# Side-chain changes in a nanobody directed at a DUF306 domain

A site rich in methionine and phenylalanine poses a problem of fit: a binder must cover nonpolar side chains while accommodating the backbone and charged groups around them. Here that site belongs to a DUF306 domain-containing protein from Vibrio breoganii, and the binder is a nanobody.

Target sequence: MSDSQNLAGKWQVTHLNGEVIVAGGEIVRPSLLITERMEVSGNAGCNNFIGRAEYEAGSFRIPHMGMTMMFCAMPAMDVESTFAGAMKSWSVVSFENETLYLDGPNGQVVLERF

Starting nanobody: QVQLVESGGGLVQAGGSLRLSCAASGRTSSIKSYGWFRQAPGKEREIVGAIEVGDGATYYADSVRGRVTISRDYAQNTVYLQMNSLKPEDTAVYYCAAKAMVYDEDGDTLGPDLYWGQGTQVTVSS

Structure prediction before any mutation:
């Protein structure tokens, strides 16, 4: 496997469903730390989460997310709902340069290392 | 699985006070936090404040800070929004919200789920 296909690392979400996430004010880009053992943690836009991801046959999902359950402003809650919803289903993993694409039935997530 | 019903809205003069109530029913043991939101005509729905079920921690938006208090009655599954020093700008439909973590029979996450009440109108006259 090439290093460019290694999922482990720190990722930030830059786009959801083709729309850019401009961080600032009420909006926080979701972040995702993936360990070599596929343990995950981060922030979904409003709440922090932990979980265990699955990677099979080129596809990725986080079926089990433990999250804090605070309320945030509506834009942050919309980001969280979209991100968390996309992560529950299997997404096809692909890379373009250092950019990670997750394409699934509940949306596309675009991530960059940071 | 969770239902929320707001009450206590009405017409009040500027400088007055009003207490809104939110009664929760159904699977209330799954609720982890409550929030109060409002939506003025032609505006987006905005957060007023929130309270966590576990430690009782509260959050208030800057626009209402110092004028509102959120509290809970544990025994009655009821959340309150006490509003003081009301201004015409506080005129809105006020919504109660709840976040709950829900799992399926296999232990996989179905939620978090977000539930909304139907809203109660608050009108502040000058």
């Amino acid at each position: 496997m090439s290093d460019s296909q290694n999922l482990a690392g720190k990722w930030q979400v830059t786009h959801l469903n083709g729309e850019v996430i401009v961080a600032g004010g009420e909006i926080v880009r979701p972040s995702l730390l993936i360990t070599e053992r596929m343990e995950v943690s981060g922030n979904a836009g409003c709440n922090n989460f932990i979980g265990r991801a699955e990677y099979e046959a080129g596809s990725f999902r986080i079926p089990h997310m433990g999250m804090t359950m605070m309320f945030c402003a509506m834009p942050a809650m919309d980001v969280e709902s979209t991100f968390a919803g996309a992560m529950k289903s299997w997404s096809v993993v692909s890379f373009e340069n250092e950019t990670l694409y997750l394409d699934g039935p509940n949306g596309q997530v675009v991530l960059e290392r940071f | 699985q969770v239902q929320l019903v707001e009450s206590g809205g009405g017409l009040v003069q500027a400088g007055g006070s009003l207490r809104l109530s939110c009664a929760a029913s159904g699977r209330t043991s799954s609720i982890k936090s409550y929030g109060w939101f409002r939506q003025a005509p032609g505006k987006e729905r905005e957060i007023v404040g929130a309270i966590e079920v576990g430690d009782g921690a509260t959050y208030y938006a800057d626009s209402v800070r110092g004028r509102v208090t959120i509290s809970r009655d544990y025994a009655q599954n009821t959340v309150y929004l006490q509003m003081n020093s009301l201004k015409p700008e506080d005129t809105a439909v006020y919504y109660c919200a709840a976040k709950a973590m829900v799992y399926d029979e296999d232990g996989d996450t179905l939620g978090p789920d977000l539930y909304w009440g139907q809203g109660t109108q608050v009108t502040v006259s000058s």

All structures and differences in binding are computed from modelled interfaces, not measured. Numbering is sequential along each chain. Each step alters the template, the best design so far.

## Step 1. G35R

Binder Gly35, in CDR1, grazes target Phe71. Arginine here is predicted to impair binding severely. No reliable complex emerges, probably because the long, charged side chain has no room beside the ring.

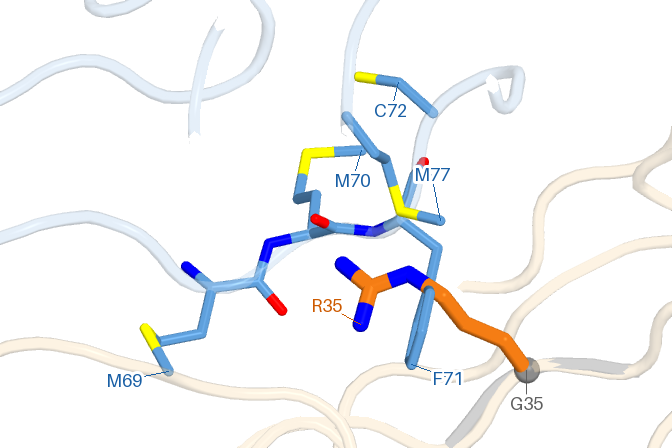
G35R overlaid on the template's pose near target Met69, Met70 and Phe71, with the old residue gray, the new one orange and the target blue. Dashes in these pictures mark polar contacts in a single prediction; the discussion ignores those that don't recur across predictions.

## Step 2. E52Q

Binder Glu52, in CDR2, lightly contacts target Met70 and becomes glutamine. Predicted binding is essentially unchanged, and the change is not kept. The amide only brushes target Met69 and Met70, suggesting that the charge matters little here.

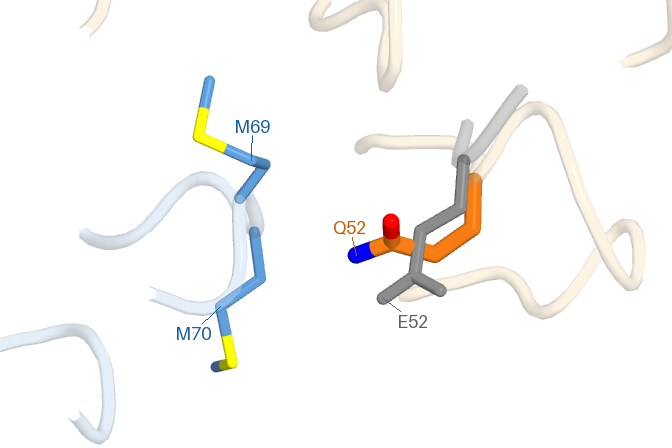
E52Q with target Met69 and Met70.

## Step 3. Y34F and K99N

Binder Tyr34 (CDR1), which skims target Phe71, becomes phenylalanine, while Lys99 (CDR3) becomes asparagine. On the target, this lysine lies against Met69 and Phe71, hydrogen-bonds to the Met70 backbone and forms a salt bridge with Glu80. The pair is computed to be highly unfavorable, and the binding mode becomes uncertain. Losing lysine's reach and charge is a plausible cause, though this step does not separate the changes.

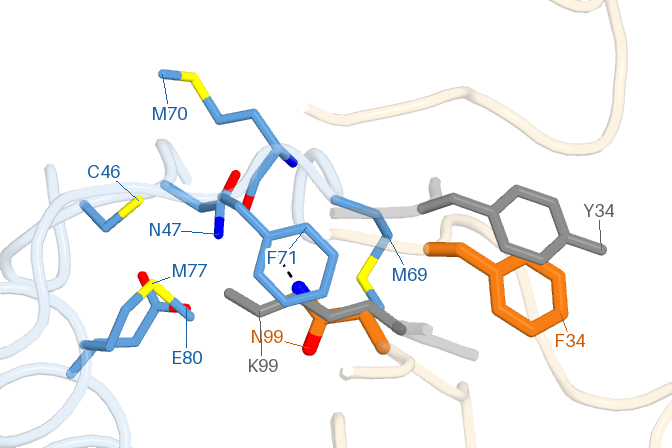
Y34F and K99N with target Met69, Met70, Phe71 and Glu80.

## Step 4. Y34R and A97F

Arginine replaces binder Tyr34, and phenylalanine replaces CDR3 Ala97, whose methyl group rests against target Phe71. Predicted binding is much weaker, with no dependable placement of the nanobody. Either the added charge or crowding of the target ring could be responsible.

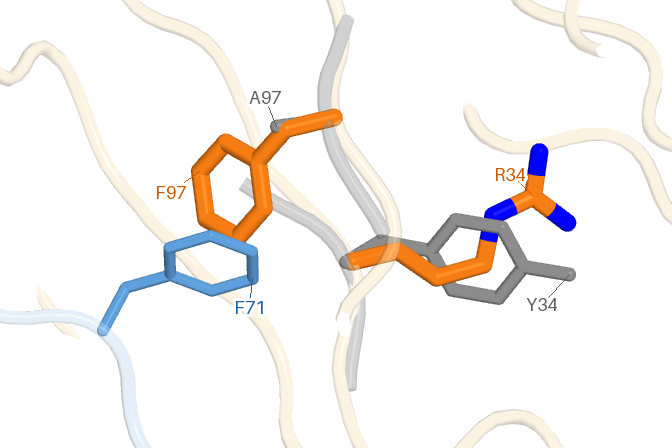
Y34R and A97F overlaid on the template's pose beside target Phe71.

## Step 5. G35I

Binder Gly35, in marginal contact with target Phe71, becomes isoleucine. This variant is expected to be a far weaker binder, and its orientation is unresolved. Since a nonpolar side chain also fails where arginine does, size seems to be the obstacle.

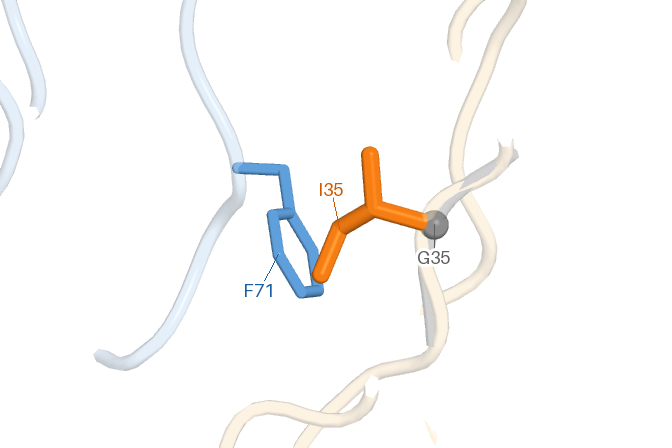
G35I overlaid on the template's pose beside target Phe71.

## Step 6. P112E

Binder Pro112, in CDR3, sits against target Met67 and Met69. Glutamate is computed to be roughly neutral and is not adopted. It keeps the Met69 contact, and binder Ile47 gains one with target Ala73. This may offset the loss of binder Lys99's salt bridge and of binder Asp108's contacts with target His64.

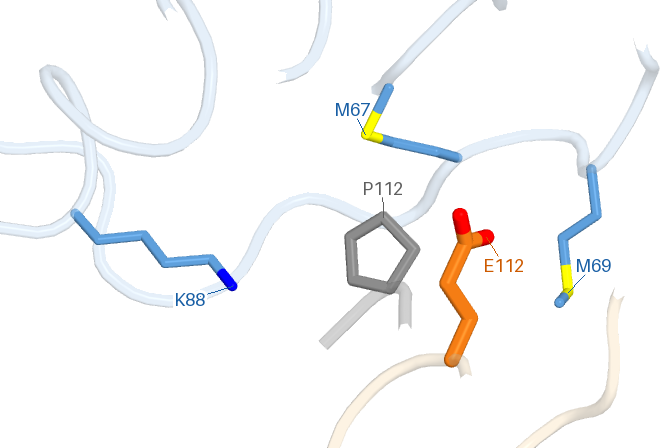
P112E with target Met67, Met69 and Lys88.

## Step 7. S33F

In CDR1, binder Ser33 hydrogen-bonds to the backbone of target Met69 and contacts target Phe71. With phenylalanine in its place, predicted binding is reduced. The complex is poorly defined, but a second ring would probably crowd this space.

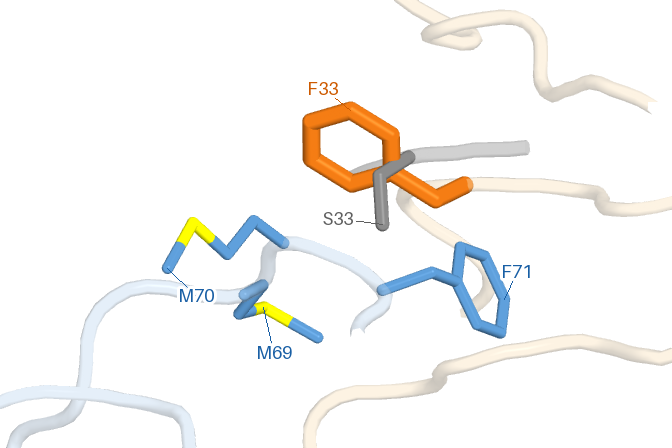
S33F with target Met69, Met70 and Phe71.

## Step 8. Y34F

Binder Tyr34, at the fringe of target Phe71, now loses its hydroxyl with no accompanying change. Predicted binding is about the same, and the template stands. The faint ring contact persists, although binder Asp108 loses its hydrogen bond to target His64. This points to K99N as the main liability in step 3.

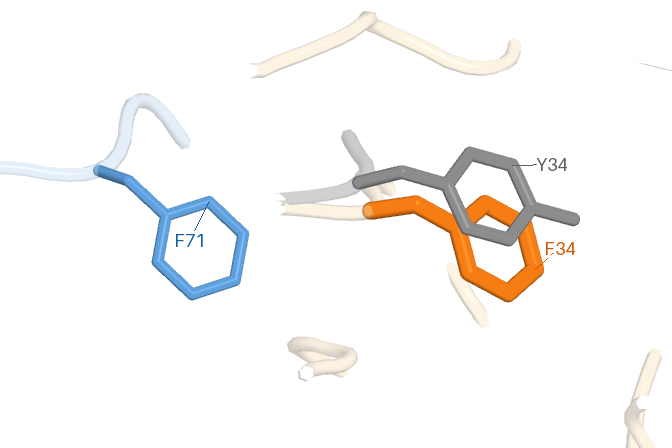
Y34F with target Phe71.

## Step 9. P112L

Leucine replaces binder Pro112, the partner of target Met67 and Met69. The change is predicted to impair binding greatly and leaves no trustworthy complex. Because glutamate is tolerated, leucine's branched shape is a likelier cause than the loss of proline's rigidity.

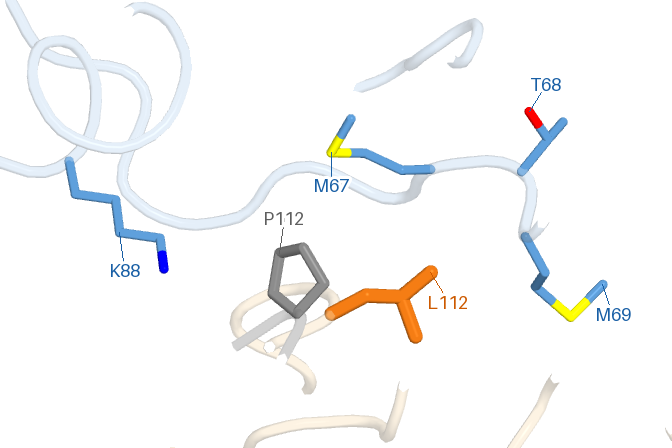
P112L with target Met67, Thr68, Met69 and Lys88.

## Step 10. K99V

Binder Lys99, which engages target Met69, Met70, Phe71 and Glu80, becomes valine. Predicted binding is sharply reduced, and the new contacts cannot be assigned. Like asparagine, valine presumably cannot replace a long hydrocarbon stem ending in a positive charge.

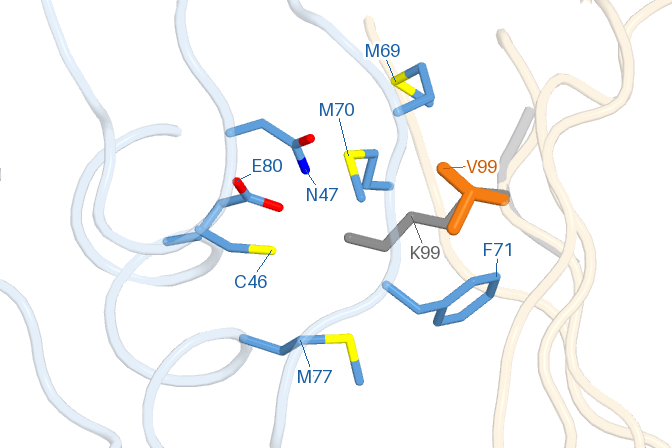
K99V overlaid on the template's pose near target Met69, Met70, Phe71 and Glu80.

## Step 11. S33A

Alanine removes the hydroxyl of binder Ser33, a residue bonded to the target Met69 backbone. Predicted binding hardly differs, and serine stays. The hydrogen bond disappears, but contact with target Phe71 remains and binder Thr109 meets target Met65. Taken with S33F, this suggests that small size matters more than the bond.

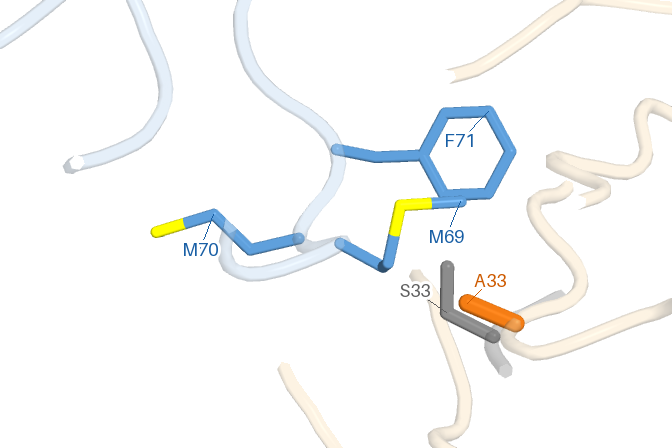
S33A with target Met69, Met70 and Phe71.

## Step 12. G111Q

Binder Gly111, in CDR3, just reaches target Lys88. Glutamine is predicted to improve binding, and this variant becomes the template. Gln111 hydrogen-bonds to the target backbone at Ile62 and Pro63 and lies against target Met65 and Lys88.

Its neighbors adjust too. Binder Thr109 contacts target Pro63, binder Leu110 forms a backbone-to-backbone hydrogen bond with that proline, and binder Asp108 trades its earlier contacts with target His64 for a bond from its own backbone. The amide probably anchors the loop by reaching exposed target carbonyls.

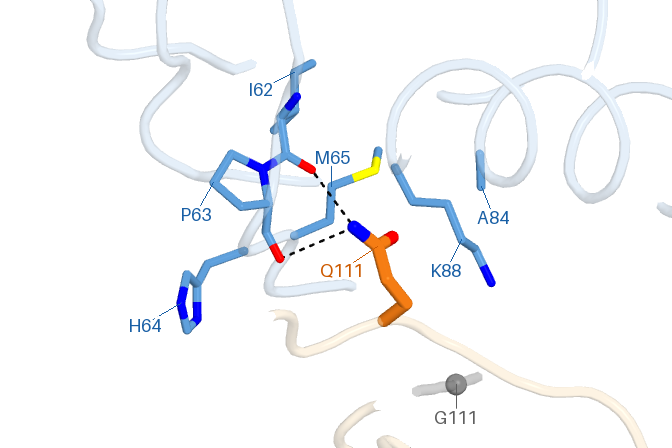
G111Q with target Ile62, Pro63, Met65 and Lys88.

## Step 13. A57S

Binder Ala57, in CDR2, has no persistent target contact. Serine is computed to be unfavorable. It also stays off the target, while binder Ile47 gains contacts and binder Arg45, Asp108 and Thr109 lose theirs with target Met74, His64 and Pro63, respectively. No local contact explains the result.

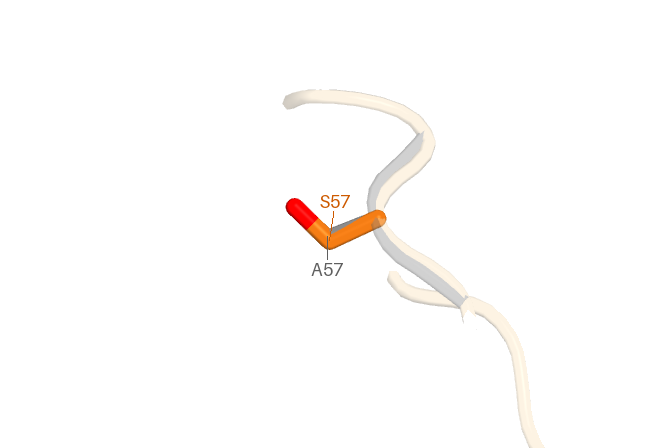
A57S, with the template binder overlaid on the new pose.

## Step 14. Y34F

Binder Tyr34, still grazing target Phe71, becomes phenylalanine in the template carrying Gln111. Predicted binding is far weaker. The ring contact is similar, but the same Arg45, Asp108 and Thr109 interactions vanish as in step 13, although binder Asp108 now leans on target His64. The contrast with step 8 suggests dependence on the surrounding sequence, by a mechanism that is unclear.

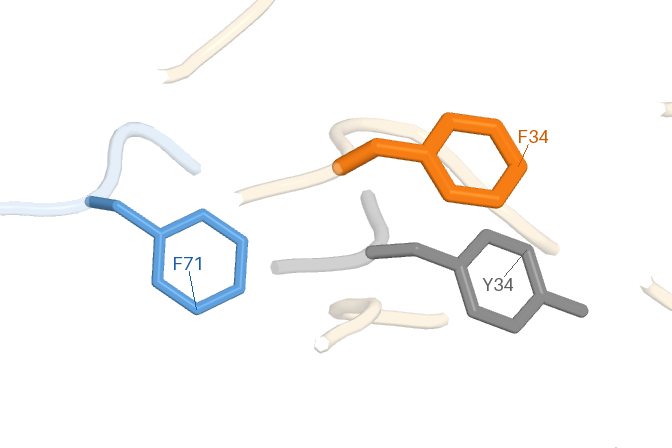
Y34F beside target Phe71.

## Step 15. L114S

Binder Leu114, in CDR3, presses against target Phe71. The serine variant is expected to be a weaker binder. Ser114 scarcely reaches the ring, and the nanobody shifts: its Ser33 and Ala50 lose Phe71, while its Ile47 and Glu52 gain contacts nearby. Leucine's nonpolar bulk likely helps keep the ring seated.

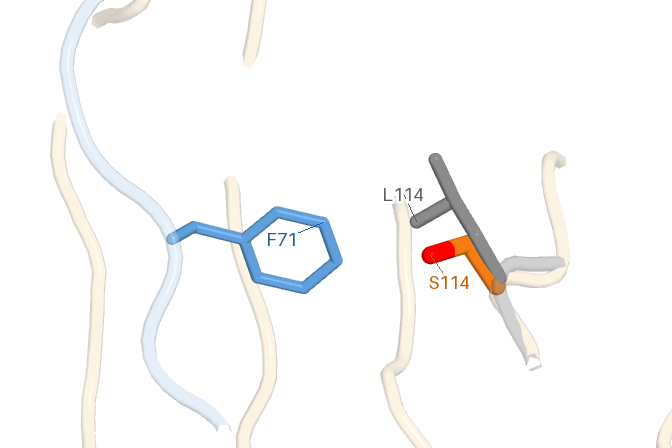
L114S near target Phe71, with the template binder overlaid on the new pose.

## Step 16. Q111I

Isoleucine replaces binder Gln111, which bonds to the backbone of target Ile62 and Pro63. Predicted binding is weaker. Only a faint contact with target Lys88 remains, and binder residues 108 to 110 lose the interactions gained in step 12. The position appears to need a hydrogen-bond donor more than bulk.

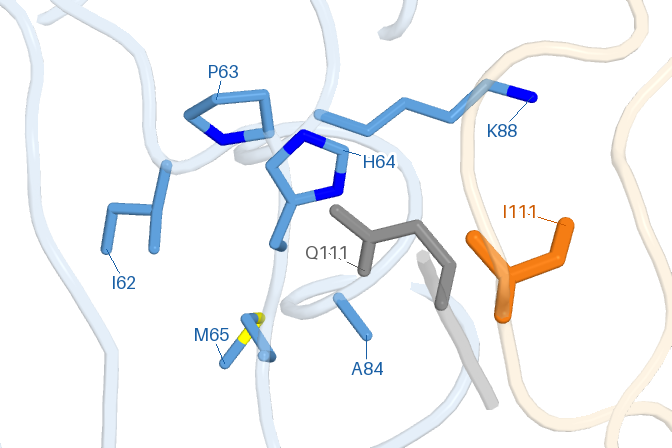
Q111I with target Ile62, Pro63, Met65 and Lys88.

## Step 17. A98Y

Binder Ala98, in CDR3, makes slight contact with target Phe71. Tyrosine is computed to be strongly unfavorable. No well-defined complex results, perhaps because the large ring distorts the base of the loop beside binder Lys99.

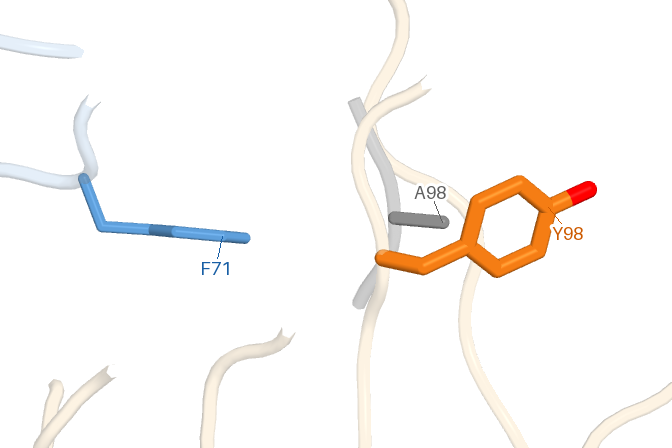
A98Y with target Phe71.

## Step 18. E52M and D113A

Binder Glu52 (CDR2) becomes methionine and Asp113 (CDR3) becomes alanine; neither acid consistently touches the target in this template. Predicted binding is improved, and both changes are carried forward. Met52 brushes target Met69, Ala113 remains out of contact, and binder Tyr59 gains a hydrogen bond to the target Phe71 backbone. Methionine may suit this nonpolar patch, but neither change can be credited alone.

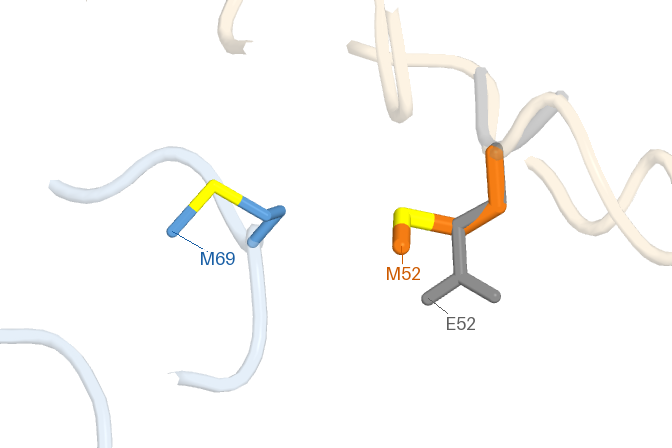
E52M with target Met69.

## Step 19. G107E

Binder Gly107, in CDR3, skims target His64. Glutamate is computed to be favorable and is retained. It makes only a glancing contact with target Arg61. Charge attraction might contribute, but no salt bridge appears, so the explanation is tentative.

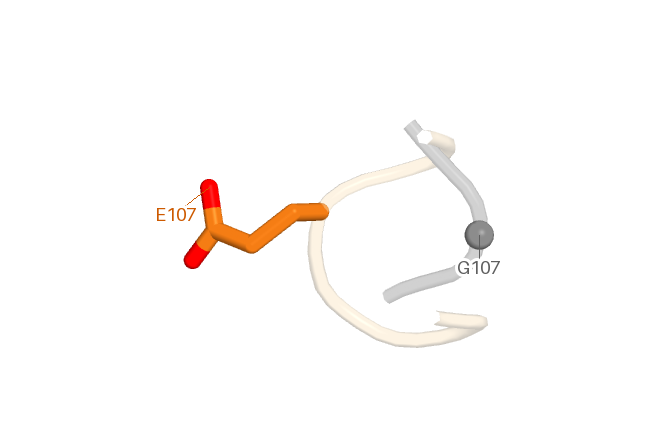
G107E, with the template binder overlaid on the new pose.

## The final design

The best design combines E52M, G107E, G111Q and D113A. Its predicted binding is much stronger than that of the starting nanobody, and its interface is modelled with confidence.

Final sequence: QVQLVESGGGLVQAGGSLRLSCAASGRTSSIKSYGWFRQAPGKEREIVGAIMVGDGATYYADSVRGRVTISRDYAQNTVYLQMNSLKPEDTAVYYCAAKAMVYDEDEDTLQPALYWGQGTQVTVSS

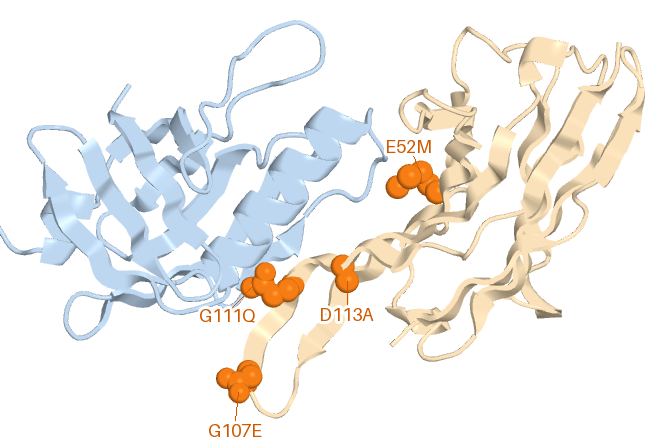
The final complex, with the target pale blue, the binder pale orange and the changed side chains as orange spheres.

## What this target wants from a binder

The predictions favor a close nonpolar enclosure for target Phe71, built from binder Phe37, Ile47, Ala50, Ala97 and Leu114, with small residues at binder positions 33, 35 and 98. Around it, binder Lys32, Met52 and Met101 cover target Met69, binder Pro112 meets target Met67, and binder Phe37 and Trp116 cover target Met74 and Met77.

Two long polar side chains complete the favored interface. Binder Lys99 reaches target Glu80 and the Met70 backbone, while binder Gln111 bonds to the target backbone at Ile62 and Pro63. Glutamate at binder position 107 and the Met52 and Ala113 pair are also preferred, for less certain reasons.

Within the binder, the predictions disfavor added bulk around the enclosed ring, shorter side chains at 99 and 114, isoleucine at 111, leucine at 112 and serine at 57. They also favor keeping Tyr34, whose hydroxyl appears dispensable in one template yet important in another.